Nanobody substitutions against a HicA toxin from Pelistega suis

The surface this nanobody covers is a set of strands and neighbouring loops on a type II toxin-antitoxin HicA family toxin from Pelistega suis. It mixes hydrophobic and aromatic side chains with polar and positively charged ones. The structures and binding effects described here all come from computation, and none from measurement.

Target sequence: MSTIEKLYERLRKIPPPKDFKFEQLITLLTHFGCSLHEQRGGSSHKYFIFNSSRYGIVRLDMAKPHPSSNLKPYQIKAALLFINKYGII

Starting nanobody: QVQLQESGGGLVQAGGSLRLSCAGSGRIGSDYIVAWFRQAPGKEREFVSSIEMGNGKTVYRDSVKGRFTIARDNAANAVYLQMNSLKPEDTAVYYCAALEYGERDLYWGQGTQVTVSS

In silico complex, binder last:
Amino acid sequence: MSTIEKLYERLRKIPPPKDFKFEQLITLLTHFGCSLHEQRGGSSHKYFIFNSSRYGIVRLDMAKPHPSSNLKPYQIKAALLFINKYGII
Amino acid sequence: QVQLQESGGGLVQAGGSLRLSCAGSGRIGSDYIVAWFRQAPGKEREFVSSIEMGNGKTVYRDSVKGRFTIARDNAANAVYLQMNSLKPEDTAVYYCAALEYGERDLYWGQGTQVTVSS
């Protein structure tokens, strides 16, 4: 099983992992064609862009978690909903 | 902030071709995605095609794939949509849109009418 497949399996675990890092989400989503960007004004506000053939330019807004880089449960849920809605993986 | 101007629309017979142009008032640099959308009367605006200006990666709506080609022209500061094998169902107002990375909203042009007669 590839590193990417393992990341996706971890992201989908129930209960959600407490130690899934924002950087691991970047690795996963960029592997499948998303790109990561910062909103103007900097700070922790980021978003992923996916170019859907059905929906056009779609995005997932996400603040980098603080103080650790571990994703919160609601962020994991948002990422999974985004992946499923747009067929990214 | 870039402003967009579409051109190249018109009336064409089914099976014909048109080339739409999207020109920017400011530089459409590598930190942009440019897309074409269209809206037919009584319908919602729908995605047609996009190009990432930094890497040239393109995406097409399934119904236009193989008939339409999106391309960038850095020298002209423009993006084109070559539309071949046109069908009456391609009749719509075509809009160019751009997303500059770091911005939330798309920048939209005013649209150009494409009419395909049978």

Numbering is sequential along each chain, with no antibody scheme. Substitutions are always in the nanobody, and toxin residues are marked "target". Each mutant is built on and compared with the template, meaning the best design so far.

L106D changes a CDR3 leucine that just grazes target I57. Introduced into the template, it produces a predicted loss in binding. The mutant has no reliable docked structure, but a carboxylate is probably unwelcome beside a hydrophobic side chain.

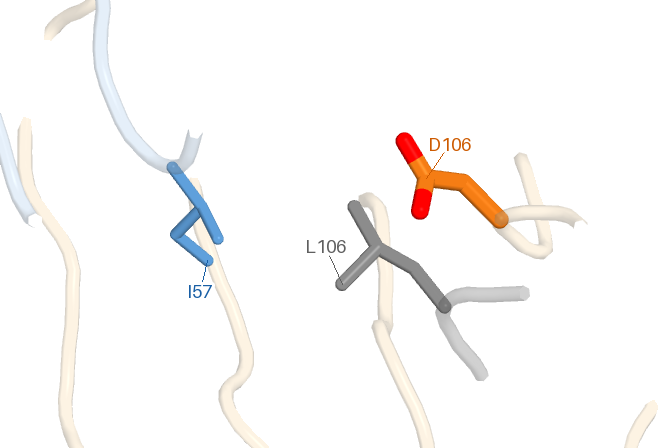
L106D beside target I57, with the old side chain gray, the new one orange and target residues blue. Only one of the repeated predictions is pictured each time, with dashes for its possible hydrogen bonds; the text counts only contacts that most of the models share.

Y101K replaces a CDR3 tyrosine resting against target H37 and I49. Its predicted affinity trails the template's by a wide margin, and its position on the target is uncertain. A flexible, charged lysine is likely a poor stand-in for a flat ring.

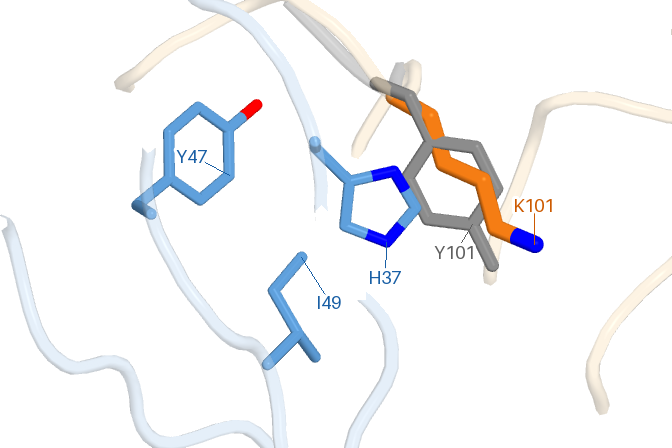
Y101K with target H37, Y47 and I49.

M53L, G54S and E103R come together. The two CDR2 residues make no lasting contact, while E103 in CDR3 forms a salt bridge with target R40 and a backbone hydrogen bond to target R59. The set is expected to lower affinity sharply, and no dependable complex emerges. Reversing the charge beside an arginine is the obvious suspect, though it is not tested alone.

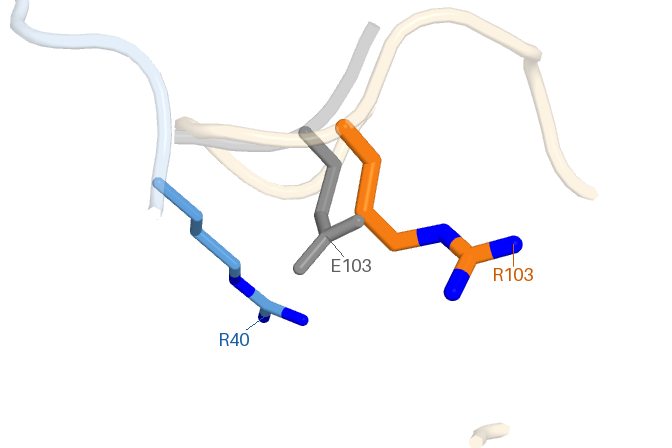
E103R with target R40.

E103Y and L106F put aromatic rings in place of that same glutamate and the leucine near target I57. In the prediction, the pair seems to hurt binding badly. The docking is unresolved, so losing the salt bridge is only a plausible cause, and the added bulk could also matter.

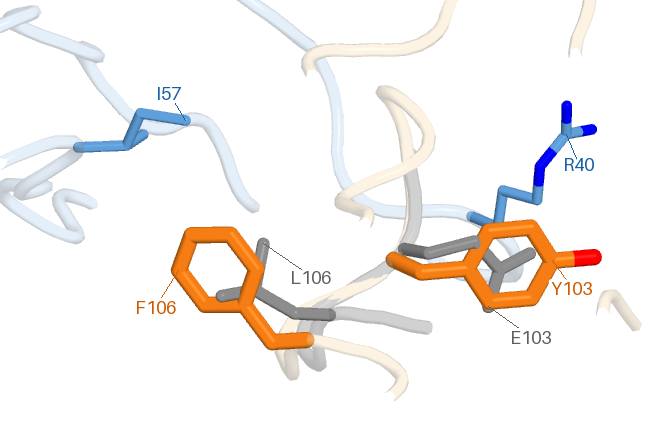
E103Y and L106F with target R40 and I57.

A35G trims a CDR1 residue that brushes target I57, and G102S changes a CDR3 glycine whose backbone hydrogen bonds to target Y47 and to the backbone of target R40. Together they produce a large predicted loss, without a credible binding geometry. Such a close approach may need glycine, though A35G could share the blame.

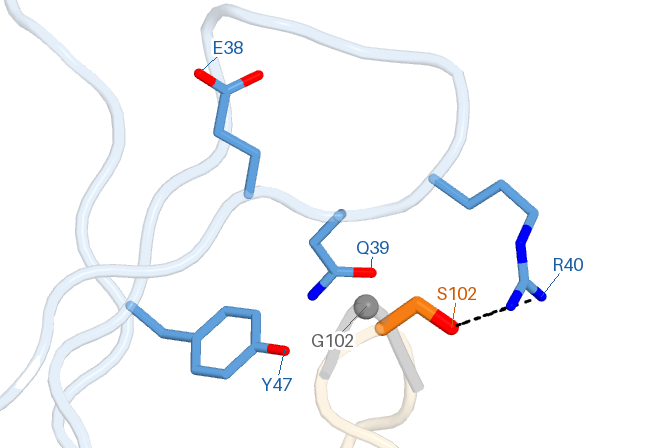
G102S with target E38, Q39, R40 and Y47.

V59T alters a CDR2 valine lying against target S53. Its predicted affinity exceeds the template's, so this mutant becomes the template. T59 touches target N51 as well as S53. Threonine keeps valine's branched shape and adds a hydroxyl, which plausibly suits this polar patch, although no new hydrogen bond appears there.

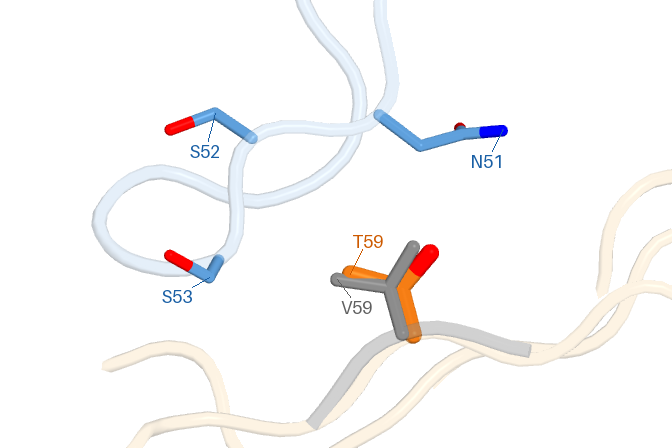
V59T with target N51, S52 and S53.

Y101L removes the ring against target H37 and I49, from a residue that in this template also makes a backbone hydrogen bond to target R40. It is expected to lower affinity greatly, and the complex cannot be modelled with confidence. Taken with lysine, this suggests that the site wants tyrosine's shape or chemistry, and hydrophobicity alone is insufficient.

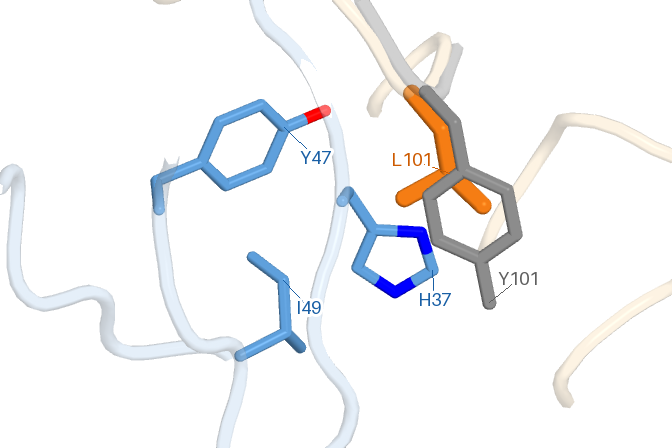
Y101L with target H37, Y47 and I49.

G54S, now alone, changes a CDR2 glycine with no consistent target contact. It seems not to matter for predicted binding, and the template stays. The serine also stays clear of the target, which points to M53L or E103R as the source of the earlier triple mutant's loss.

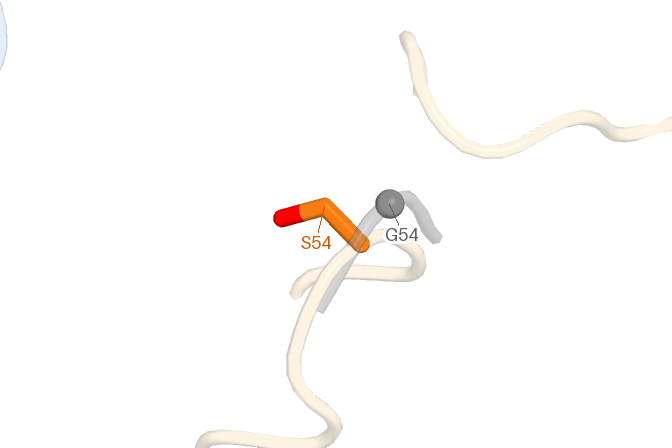
G54S, with no target residue near enough to draw.

E100D shortens a CDR3 glutamate salt-bridged to target R40, while Y101N replaces the ring on target H37 and I49. The two produce a large predicted loss, leaving the docking uncertain. Removing the tyrosine could explain this by itself, so little is learned about the aspartate.

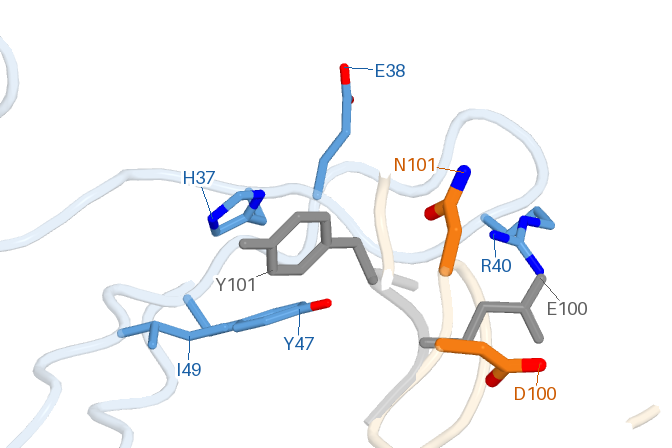
Y101N and E100D, laid onto the earlier design's pose, with target H37, E38, R40, Y47 and I49.

Y101F takes only the hydroxyl off that tyrosine, and E103T removes a carboxylate paired with target R40. Their predicted affinity falls far short of the template's, with no trustworthy structure. The lost salt bridge is a likely contributor, so whether phenylalanine alone would serve remains open.

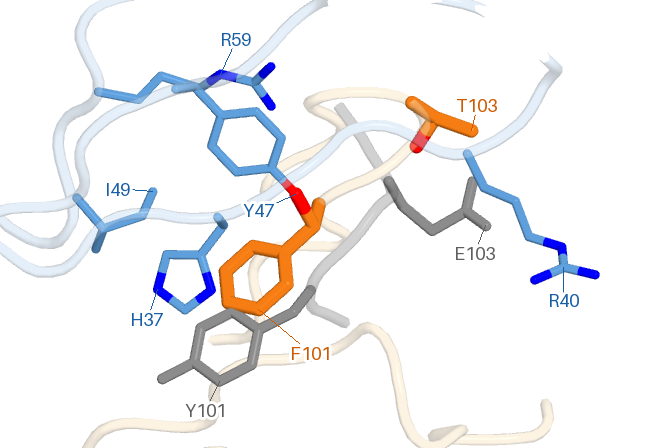
Y101F and E103T with target H37, R40, Y47, I49 and R59.

L99K changes a CDR3 leucine leaning on target I57, and G102A adds a methyl to the glycine hydrogen bonded to target Y47. They are expected to lower affinity steeply, and the nanobody finds no convincing placement. A charge against isoleucine or crowding at the glycine could each be responsible.

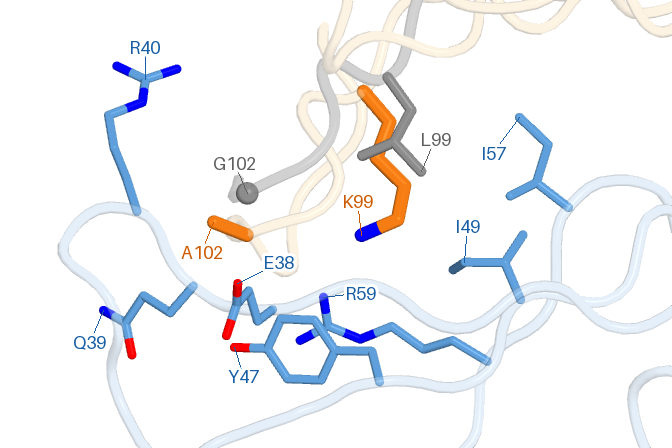
G102A and L99K with target E38, Q39, R40, Y47, I49, I57 and R59.

I33A, E100L and R104S are combined. I33 in CDR1 sits against target I49 and I57, and E100 pairs with target R40. R104 in CDR3 forms a salt bridge with target D61 but lies near the like charge of target R59. The trio seems to hurt predicted binding severely, with no well-defined complex. Hydrophobic contact and salt bridges are given up at once, so the cause cannot be assigned.

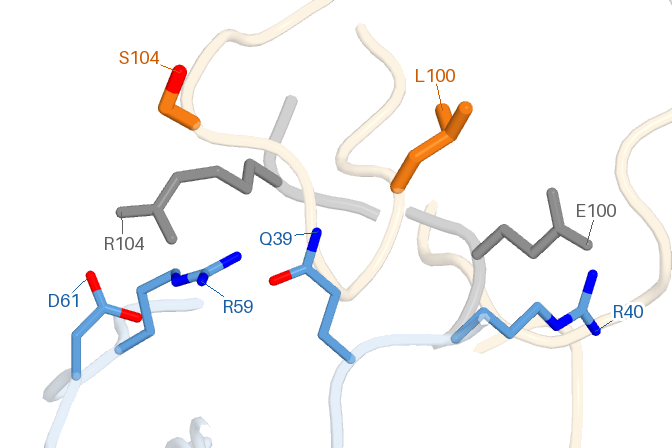
R104S and E100L with target Q39, R40, R59 and D61.

D31G removes a CDR1 aspartate at the fringe of target R40, and E100D shortens the glutamate paired with that arginine. The result is a large predicted loss and an unreliable docking. Aspartate may lack the reach, or the loss of D31's charge may matter.

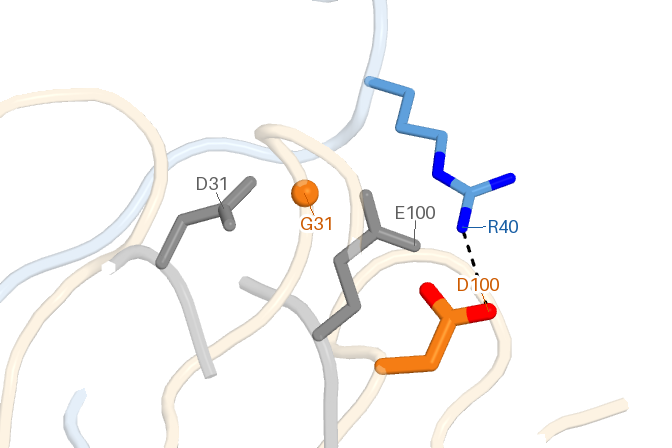
E100D and D31G with target R40.

T59V, L99H and R104P change the threonine against target N51 and S53, the leucine on target I57, and the arginine near target R59 and D61. Their predicted affinity far exceeds the template's, and all three are carried forward. H99 hydrogen bonds to target Y47 and nestles against target Y47, I49 and I57. P104 makes a backbone hydrogen bond to target R59, and V59 keeps threonine's partners. Elsewhere, A35 settles against target I57, while Y101 loses target I49. Histidine's polar ring and relief of the repulsion between arginines are both plausible reasons, but neither is isolated.

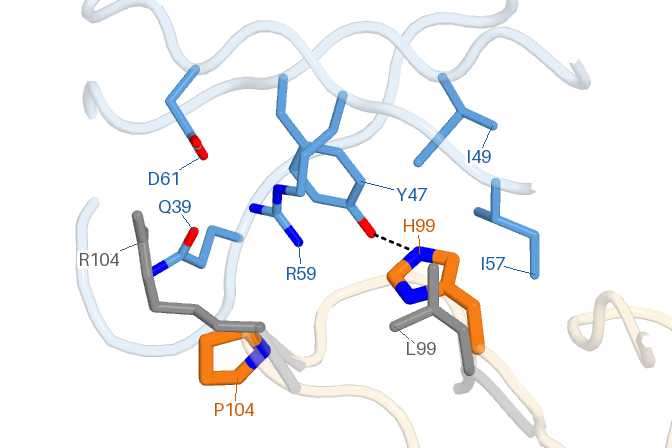
L99H and R104P with target Q39, Y47, I49, I57, R59 and D61.

V59N replaces the restored valine against target N51 and S53. It is expected to lower affinity considerably. N59 only skims target N51, and nanobody E52 loses its hydrogen bond to that residue. Nanobody S50 gains one to it, and D31 forms a salt bridge with target R40, but these apparently do not compensate. The compact, beta-branched shape shared by valine and threonine likely matters more than polarity.

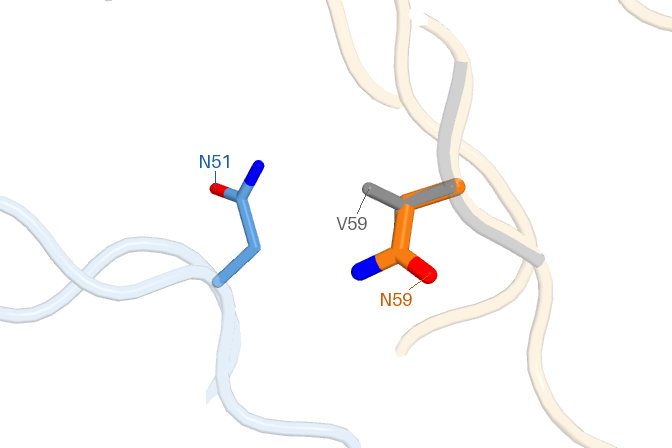
V59N with target N51, the old binder laid onto the new pose.

V59T and P104A change the same valine and the proline whose backbone bonds to target R59. The pair seems to help predicted binding, and becomes the template. Both positions keep their partners, so the contacts do not explain the gain. Threonine's earlier result makes it a likely contributor, while alanine's share is unknown.

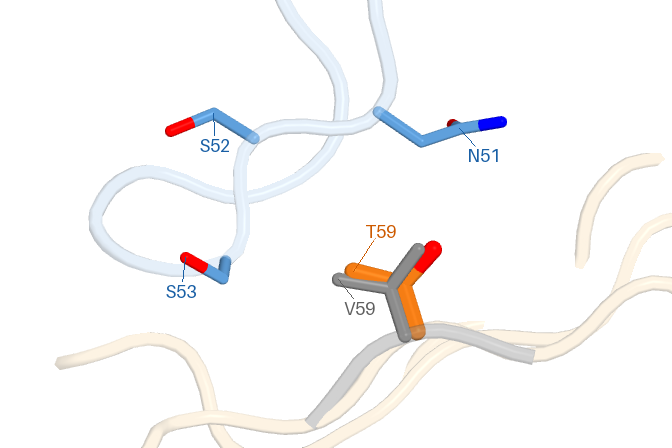
V59T with target N51, S52 and S53.

I33F, G102V and L106Q change an isoleucine against target I57, the glycine bonded to target R40 and Y47, and the leucine grazing target I57. They produce a large predicted loss, and the binding mode is undetermined. Valine may crowd the backbone contacts, consistent with the serine and alanine mutants, though each of those also carried another substitution.

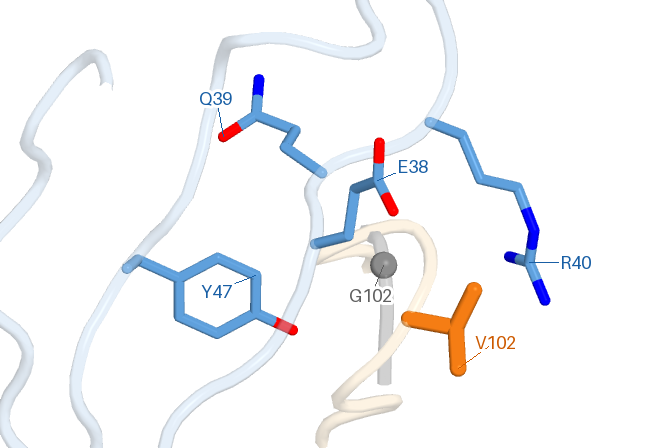
G102V, laid onto the earlier design's pose, with target E38, Q39, R40 and Y47.

H99M, Y101R and E103I replace the histidine among target Y47, I49 and I57, the tyrosine on target H37, and the glutamate paired with target R40. Their predicted affinity lies far below the template's, with no dependable docking. Losing the rings and shifting the charge toward positive beside target arginines could all contribute.

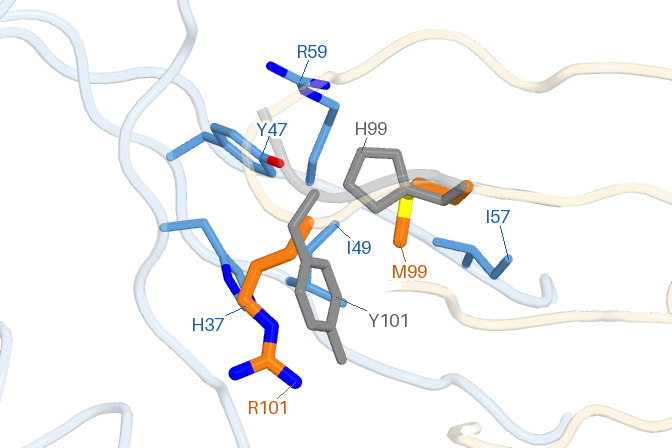
H99M and Y101R, laid onto the earlier design's pose, with target H37, Y47, I49, I57 and R59.

The best design overall is the template formed by V59T and P104A. It differs from the start by V59T, L99H and R104A, and is predicted to bind far better, with a confidently modelled interface.

Final nanobody: QVQLQESGGGLVQAGGSLRLSCAGSGRIGSDYIVAWFRQAPGKEREFVSSIEMGNGKTTYRDSVKGRFTIARDNAANAVYLQMNSLKPEDTAVYYCAAHEYGEADLYWGQGTQVTVSS

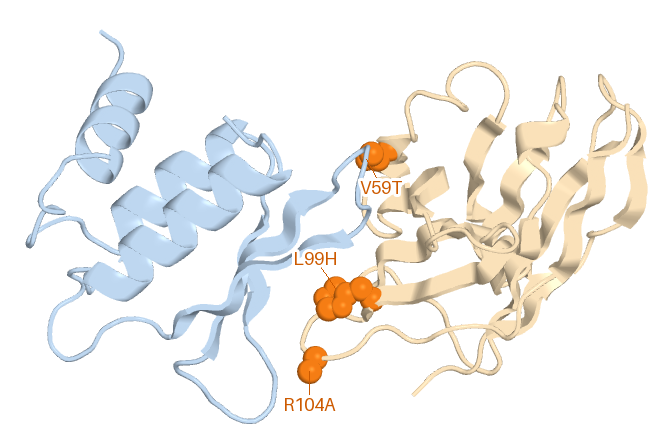
The final complex, with the target pale blue, the binder pale orange and side chains that differ from the start as orange spheres.

The predictions favor a binder whose CDR3 carries most of the interface. They favor histidine at 99 against target Y47, I49 and I57, glutamates at 100 and 103 for target R40, and tyrosine at 101 against target H37. Glycine at 102 lets the backbone approach target R40 and Y47, and a small, uncharged residue at 104 keeps a backbone bond to target R59. Of these positions, only 101 was changed alone, so the other preferences are less certain.

Outside CDR3, the favored design has threonine at 59 against target N51 and S53, with valine a workable alternative. I33 and A35 cover target I57, E52 hydrogen bonds to target N51, and framework F47 lies along the target loop from S53 to G56. The predictions argue against asparagine at 59, lysine or leucine at 101 and aspartate at 106, and more tentatively against any side chain at 102 or giving up the negative charges facing target R40.